# Mutations in a minibinder against an Eggerthella XRE family transcriptional regulator

The target was an XRE family transcriptional regulator from Eggerthella.

Target sequence: MNEKYKSGFGEAVRMQRAVCNLTKERLSLMVGINRLTLRRIESGDANPTLDVMYRISEGLGVPLSELIAQAEEAEKRDGTSSKTD

Starting binder sequence: MSEEELELEERMLREAEKVRRYLKRKLAESGGGNDFFLGMLEIVEEFMEEVAERRARRARAAS

Backbone model:
Amino acid sequence: MNEKYKSGFGEAVRMQRAVCNLTKERLSLMVGINRLTLRRIESGDANPTLDVMYRISEGLGVPLSELIAQAEEAEKRDGTSSKTD
Amino acid sequence: MSEEELELEERMLREAEKVRRYLKRKLAESGGGNDFFLGMLEIVEEFMEEVAERRARRARAAS
């Protein structure tokens, strides 16, 4: 299975959650998923369904297509040491 | 299935269609071999297949 997307998506979720000033616990309650599941998604250790990805995007206040674009950008950078925003 | 659940399904499907268009465009631009876009496209297409199956089951049950 191609797992390349998991790291980039998790990074985008973490970054956007920080923009929204939300803890993992708060976001998980807002979207109705387990906090441990959210932690695993953010660290790239889960294989979320589109339903879960959509719910996360809704909780973060961005379209899922935008969150995925951010995930692609995170993947291209192969890390975030050069990005401070 | 409630009106709210049907509306949510429709919203998710519309978003999935947008994401699929985005991913297909990116794959065409990259020559079709980008593992990130391929992995994401697989997830999106599985979801759309699942929704199509749900709708077919509902249509059969209503007839």
């Amino acid at each position: 299975m191609n797992e390349k997307y998991k790291s980039g998506f998790g990074e985008a979720v973490r970054m956007q959650r920080a923009v929204c000033n939300l803890t993992k616990e708060r976001l998980s309650l807002m979207v109705g998923i387990n906090r441990l599941t959210l932690r695993r998604i953010e660290s790239g250790d889960a294989n979320p369904t589109l339903d879960v990805m959509y719910r996360i995007s809704e909780g973060l206040g961005v379209p899922l297509s935008e969150l995925i674009a951010q995930a692609e950008e995170a993947e291209k950078r192969d890390g975030t040491s050069s990005k401070t925003d | 299935m409630s009106e709210e659940e049907l509306e949510l399904e429709e919203r998710m499907l519309r978003e999935a269609e947008k994401v699929r268009r985005y991913l297909k465009r990116k794959l065409a631009e990259s020559g079709g071999g980008n593992d990130f876009f391929l992995g994401m496209l697989e997830i999106v297409e599985e979801f759309m297949e699942e929704v199509a199956e749900r709708r077919a089951r509902r249509a059969r049950a209503a007839s």

All structures were predicted, and the binding outcomes were computed from them rather than measured.

## Step 1: Glu15→Gly

After Glu15→Gly, the binder showed a predicted loss of affinity relative to the starting sequence, which remained the working design. Glu15, in binder helix 1, had rested against target Tyr54, Pro63 and Leu64 and hydrogen-bonded to Ser65 and the Leu64 and Ser65 backbone. Glycine kept no steady contact, and binder Arg11 and Asp35 lost hydrogen bonds to target Tyr54 and Asn2, respectively. Either the missing side chain or glycine's tendency to loosen helices may have been responsible.

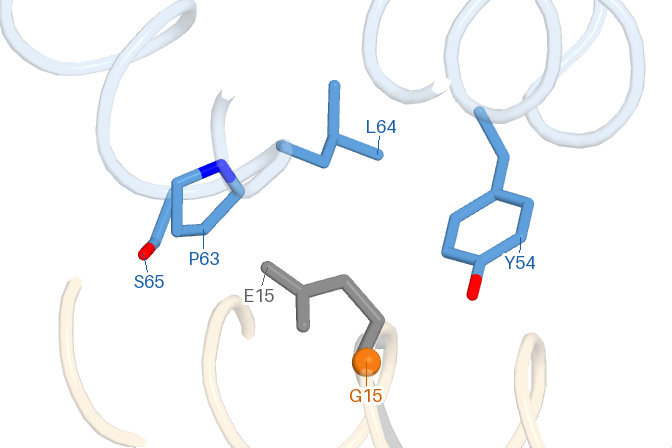
Glu15→Gly beside target Tyr54, Pro63, Leu64 and Ser65, with the old side chain in gray, the new residue in orange and target residues in blue. Each close-up shows one of several predicted models, with close polar atoms joined by dashes; the description keeps to bonds found in a majority of the models.

## Step 2: Met12→Glu

In predicted binding, Met12→Glu made the binder far inferior to the working design. Met12 of helix 1 had lain against target Asp51 and Tyr54, whereas the variant could not be placed reliably on the target. A carboxylate here would plausibly repel Asp51 and cover the tyrosine ring less well than a nonpolar side chain.

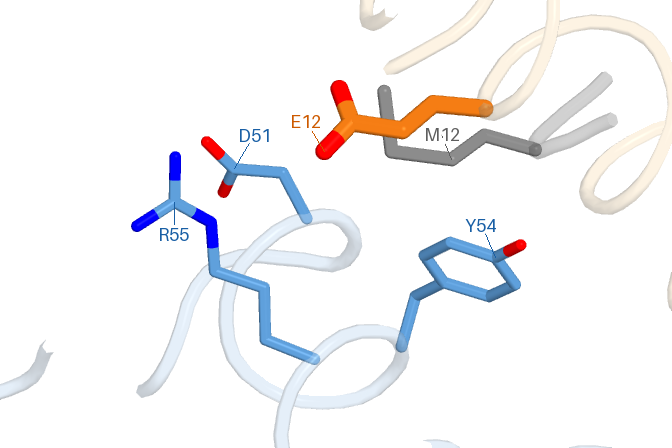
Met12→Glu with target Asp51, Tyr54 and Arg55.

## Step 3: Arg11→Trp + Ala16→Met

The Arg11→Trp + Ala16→Met variant was predicted to bind much less tightly than the working design. In helix 1, Arg11 had formed a salt bridge with target Glu58 and a hydrogen bond with Tyr54, while binder Ala16 only grazed target Leu50. No dependable binding mode emerged. Tryptophan cannot supply the charge pairing, and methionine may have crowded the interface, but their effects were not separated.

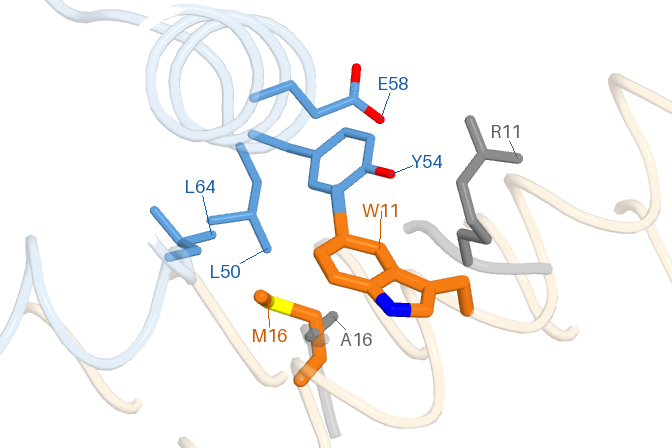
Arg11→Trp + Ala16→Met with target Leu50, Tyr54, Glu58 and Leu64.

## Step 4: Val19→Arg + Phe36→Trp

Relative to the working design, Val19→Arg + Phe36→Trp made the modelled interaction much weaker. Val19 of helix 1 had sat against target Leu64, Ser65 and Ile68, and Phe36 of helix 2 among target Tyr5, Ile68, Ala71, Glu72 and Glu75. The variant's position on the target was uncertain. Forcing a long, charged arginine onto a largely nonpolar patch was a plausible cause, although this pair alone could not establish it.

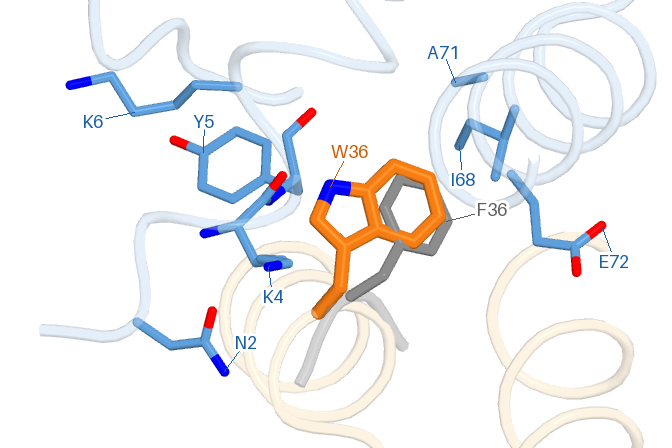
Phe36→Trp, with the variant laid onto the earlier design's pose, near target residues including Tyr5, Ile68, Ala71 and Glu72.

## Step 5: Phe47→Met

Phe47→Met was computed to be a large impairment. Phe47 of helix 2 had leaned on target Leu50, and with methionine there the complex had no trustworthy arrangement. Both side chains are hydrophobic, so the original contact did not readily explain so large a loss.

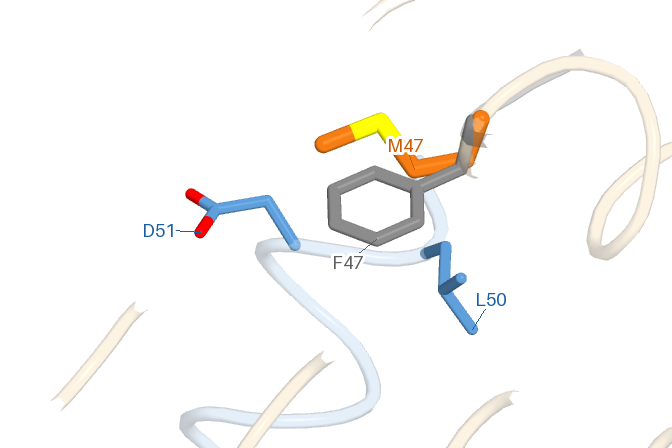
Phe47→Met with target Leu50 and Asp51.

## Step 6: Arg11→Phe

After Arg11→Phe, predicted affinity fell below that of the working design. The new ring lay against target Tyr54 but gave up arginine's hydrogen bond to it and the salt bridge to Glu58. Binder Glu15 also lost its hold on target Pro63 and Leu64. Aromatic contact apparently did not compensate for the polar interactions at position 11.

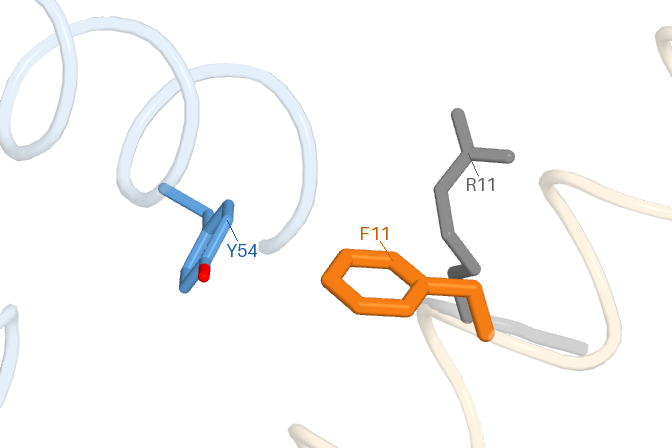
Arg11→Phe beside target Tyr54, with the old binder laid onto the new pose.

## Step 7: Phe37→Trp + Phe47→Pro

For binding the target, Phe37→Trp + Phe47→Pro was predicted to be inferior to the working design. Both helix 2 positions kept their partners, Trp37 meeting target Glu72 and Pro47 meeting target Leu50. Binder Met12 and Ala16 gained contact with that leucine, while binder Glu15 lost its packing with target Leu64 and its bonds to the Leu64 and Ser65 backbone. Proline may have distorted the helix and shifted the binder, but the contacts did not explain why this pair fared less badly than Phe47→Met.

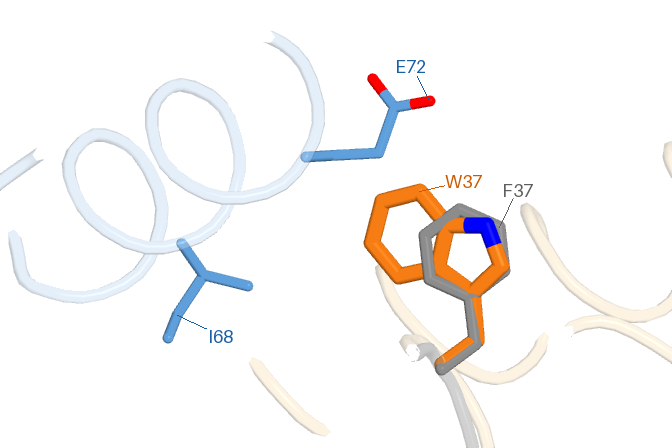
Phe37→Trp with target Ile68 and Glu72.

## Step 8: Gly39→Gln

The Gly39→Gln variant was expected to bind about as tightly as the working design and was not retained. Gly39 of helix 2 had scarcely reached target Asn2 and Tyr5. Glutamine contacted both and hydrogen-bonded to the Asn2 backbone, but binder Asp35 lost its own interactions with that residue. One grip on the target's N terminus seemed to have replaced another.

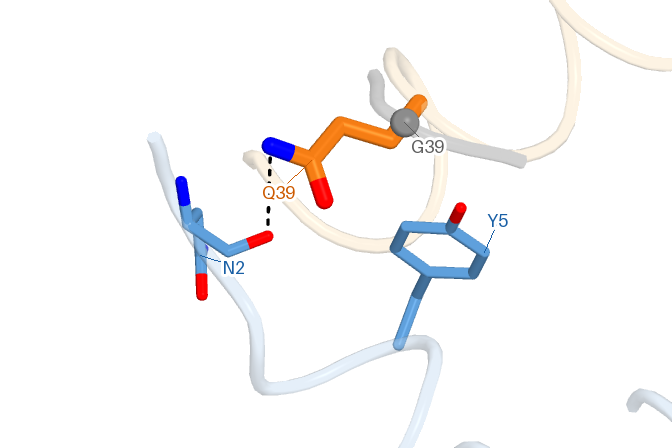
Gly39→Gln with target Asn2 and Tyr5.

## Step 9: Met12→Trp

Compared with the working design, Met12→Trp weakened the predicted interaction. Tryptophan preserved contact with target Asp51 and Tyr54 and extended to Arg55, yet binder Glu15 came away from target Pro63 and Leu64. The bulky indole may have gained local contact at the expense of how the next helical turn was seated.

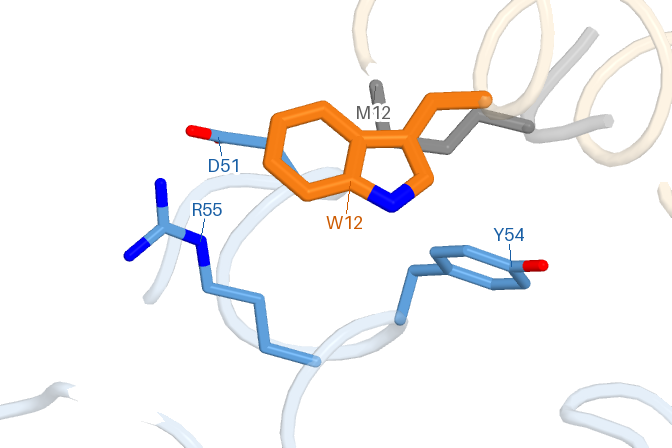
Met12→Trp with target Asp51, Tyr54 and Arg55.

## Step 10: Met12→Ala + Asp35→Glu

Met12→Ala + Asp35→Glu was predicted to make little difference and was not kept. Ala12 still touched target Tyr54 but no longer reached Asp51. In helix 2, Glu35 retained a backbone hydrogen bond with target Asn2 and contact with Lys4, losing the other Asn2 interactions. Binder Arg11 and Phe47 gained packing against target Tyr54 and Asp51, respectively, while binder Glu15 lost target Pro63 and a bond to Ser65. In this pairing, a small residue at position 12 appeared easier to accommodate than glutamate or tryptophan had been.

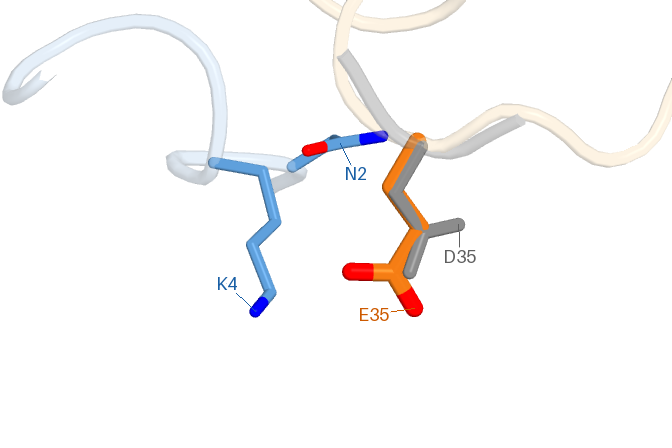
Asp35→Glu with target Asn2 and Lys4.

## Step 11: Phe36→Val + Phe47→Val

After Phe36→Val + Phe47→Val, computed affinity dropped far below that of the working design. Phe36 had spanned target Tyr5, Ile68, Ala71, Glu72 and Glu75, and binder Phe47 had covered target Leu50. No reliable complex was obtained. Valine is shorter than phenylalanine and less suited to helices, so either substitution could have contributed.

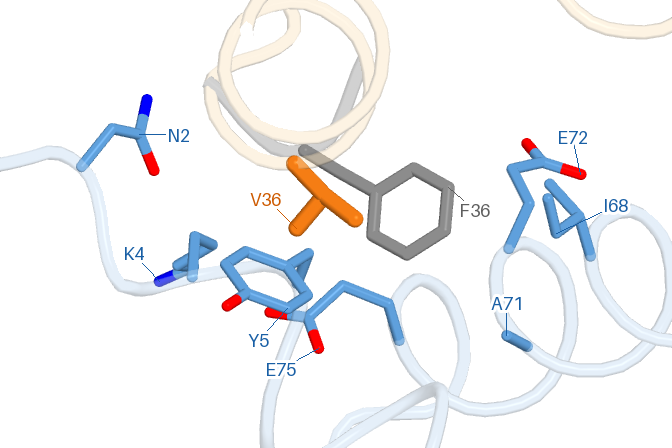
Phe36→Val, with the variant laid onto the earlier design's pose, near target residues including Tyr5, Ile68, Ala71, Glu72 and Glu75.

## Step 12: Asp35→Glu

In predicted binding, Asp35→Glu alone left the binder on par with the working design, which stayed unchanged. The backbone bond with target Asn2 and the Lys4 contact again survived, while the other Asn2 interactions disappeared. Binder Arg11 lost its bond to target Tyr54, and binder Glu15 lost target Pro63 and a bond to Ser65. Either acidic residue seemed acceptable here, suggesting that Met12→Ala had also been roughly neutral in step 10.

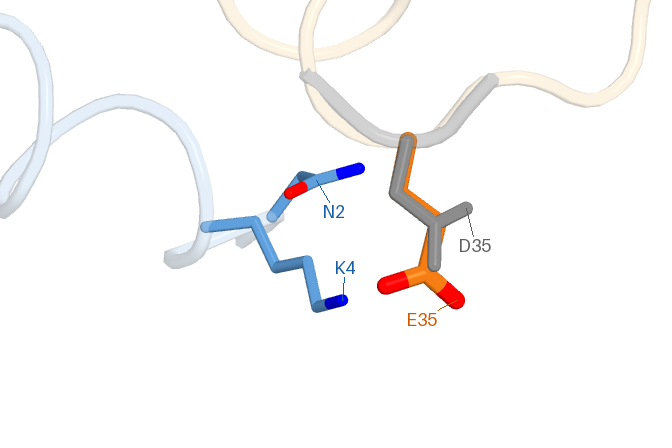
Asp35→Glu as a single mutation, beside target Asn2 and Lys4.

## Step 13: Tyr22→Leu + Phe36→Trp

The Tyr22→Leu + Phe36→Trp variant was modelled as binding about as tightly as the working design and was set aside. Leu22 of helix 1 kept tyrosine's contact with target Ala69. Trp36 left target Tyr5 and Ile68 but stayed against Ala71, Glu72 and Glu75, hydrogen-bonding to the last. Binder Lys26 reached target Glu72 but approached the like-charged Lys76, and binder Glu15 lost contacts along target Pro63 to Ser65. Gains and losses may have balanced. The tolerance of Trp36 here pointed to Val19→Arg as the likelier problem in step 4.

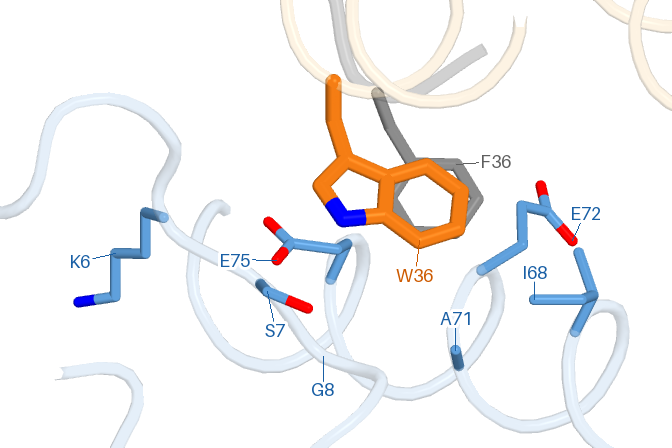
Phe36→Trp with target residues including Ile68, Ala71, Glu72 and Glu75.

## Step 14: Glu15→Ala + Tyr22→Gln

Glu15→Ala + Tyr22→Gln was a predicted improvement and became the working design. Ala15 kept only the contact with target Tyr54, and Gln22 left target Ala69 to brush Ser65. Binder Lys18 now met target Ser65 and binder Met40 met target Phe9, while binder Asp35 lost its backbone bond with target Asn2 and its Lys4 contact.

Unlike glycine, alanine favors a helix and offers a methyl group to the tyrosine ring. It may also have avoided the cost of stripping water from glutamate. Neither mutation was tested alone, but the Glu15 hydrogen bonds were evidently dispensable in this combination.

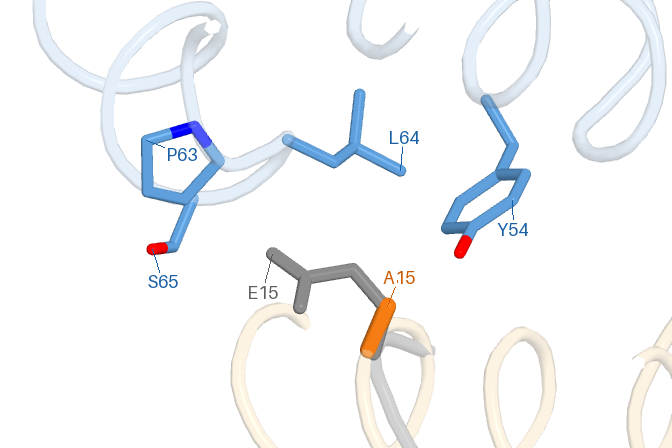
Glu15→Ala with target Tyr54, Pro63, Leu64 and Ser65.

## Step 15: Gln22→Met

After Gln22→Met, predicted affinity was level with the new working design, so glutamine stayed. Methionine turned a marginal contact into packing against target Ser65 and Ile68, and binder Asn34 gained a hydrogen bond to target Glu72. Binder Lys18 lost target Ser65, which may have offset those additions.

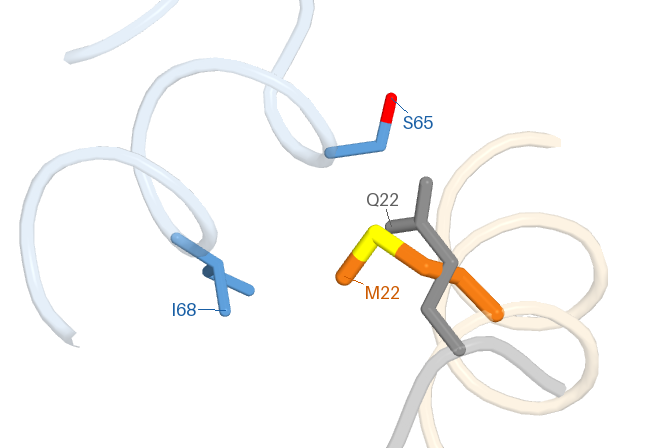
Gln22→Met with target Ser65 and Ile68.

## Step 16: Ile43→Lys

In predicted binding, Ile43→Lys made the binder superior to the working design, and it was carried forward. Ile43 of helix 2 had by then rested on target Thr49 and Leu50. Lysine lay along target Tyr5, Leu50 and Met53 and hydrogen-bonded to Tyr5, Asn47 and the Pro48 backbone. Binder Asp35 regained target Lys4, while binder Met40 lost target Phe9. Lysine probably suited this site because its hydrocarbon stem preserved nonpolar contact while its amino group reached oxygen atoms that isoleucine could not bond with.

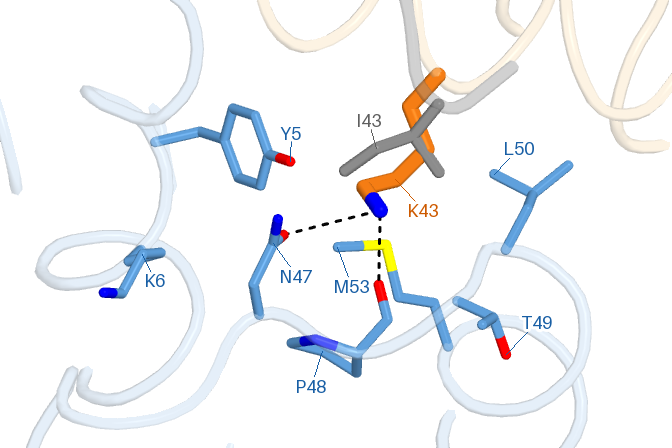
Ile43→Lys with target residues including Tyr5, Asn47, Pro48, Leu50 and Met53.

## Step 17: Val19→Leu

The Val19→Leu variant was predicted to bind more tightly than the working design and was adopted. Leucine kept valine's contacts with target Leu64 and Ile68 and dropped the one with Ser65. Binder Ala15 additionally met target Leu64, and binder Val44 met target Leu50. A slightly longer, helix-favoring aliphatic residue may have fitted this patch better and helped both helices settle.

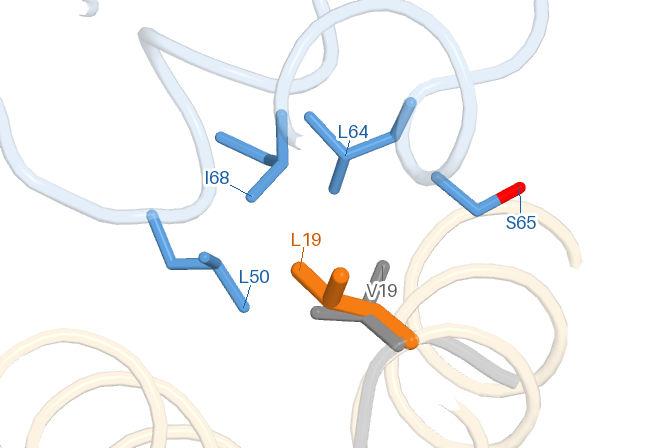
Val19→Leu with target Leu50, Leu64, Ser65 and Ile68.

## Glu15→Ala + Val19→Leu + Tyr22→Gln + Ile43→Lys

The best design combined the mutations from steps 14, 16 and 17. It was predicted to bind far better than the starting sequence, with a confidently modelled interface.

Final binder sequence: MSEEELELEERMLRAAEKLRRQLKRKLAESGGGNDFFLGMLEKVEEFMEEVAERRARRARAAS

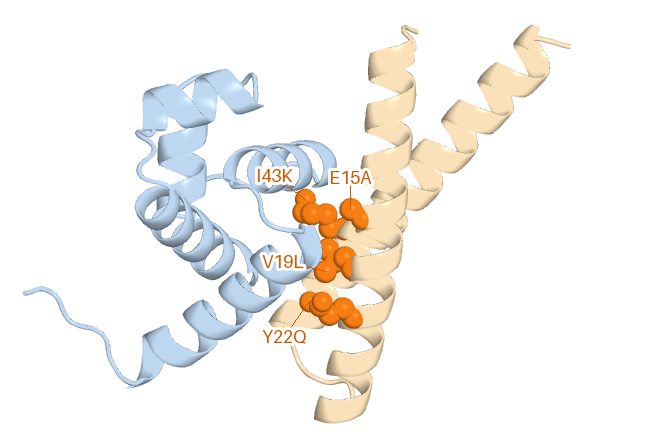
The whole final complex, with the target in pale blue, the binder in pale orange and side chains that differ from the start as orange spheres.

On binder helix 1, the predictions favored arginine at position 11 opposite target Glu58, methionine or alanine at 12 against target Tyr54, and leucine at 19 against target Leu64 and Ile68. Alanine at 15 was favored together with glutamine at 22, a position that tolerated several side chains.

On helix 2, they favored an aromatic residue at 36 beside target Ala71, Glu72 and Glu75, phenylalanine at 47 on target Leu50, and lysine at 43, joining nonpolar contact to hydrogen bonds with target Tyr5, Asn47 and Pro48. Position 35 accepted either acidic residue. Binder Leu8, Met40 and Val44 supplied further nonpolar contact but were never varied.

The predictions disfavored glycine at 15, glutamate or tryptophan at 12, phenylalanine at 11 and methionine at 47. Tryptophan at 11 or 37, methionine at 16, arginine at 19, valine at 36, and proline or valine at 47 appeared only in unfavorable pairs, so the case for avoiding each was less certain.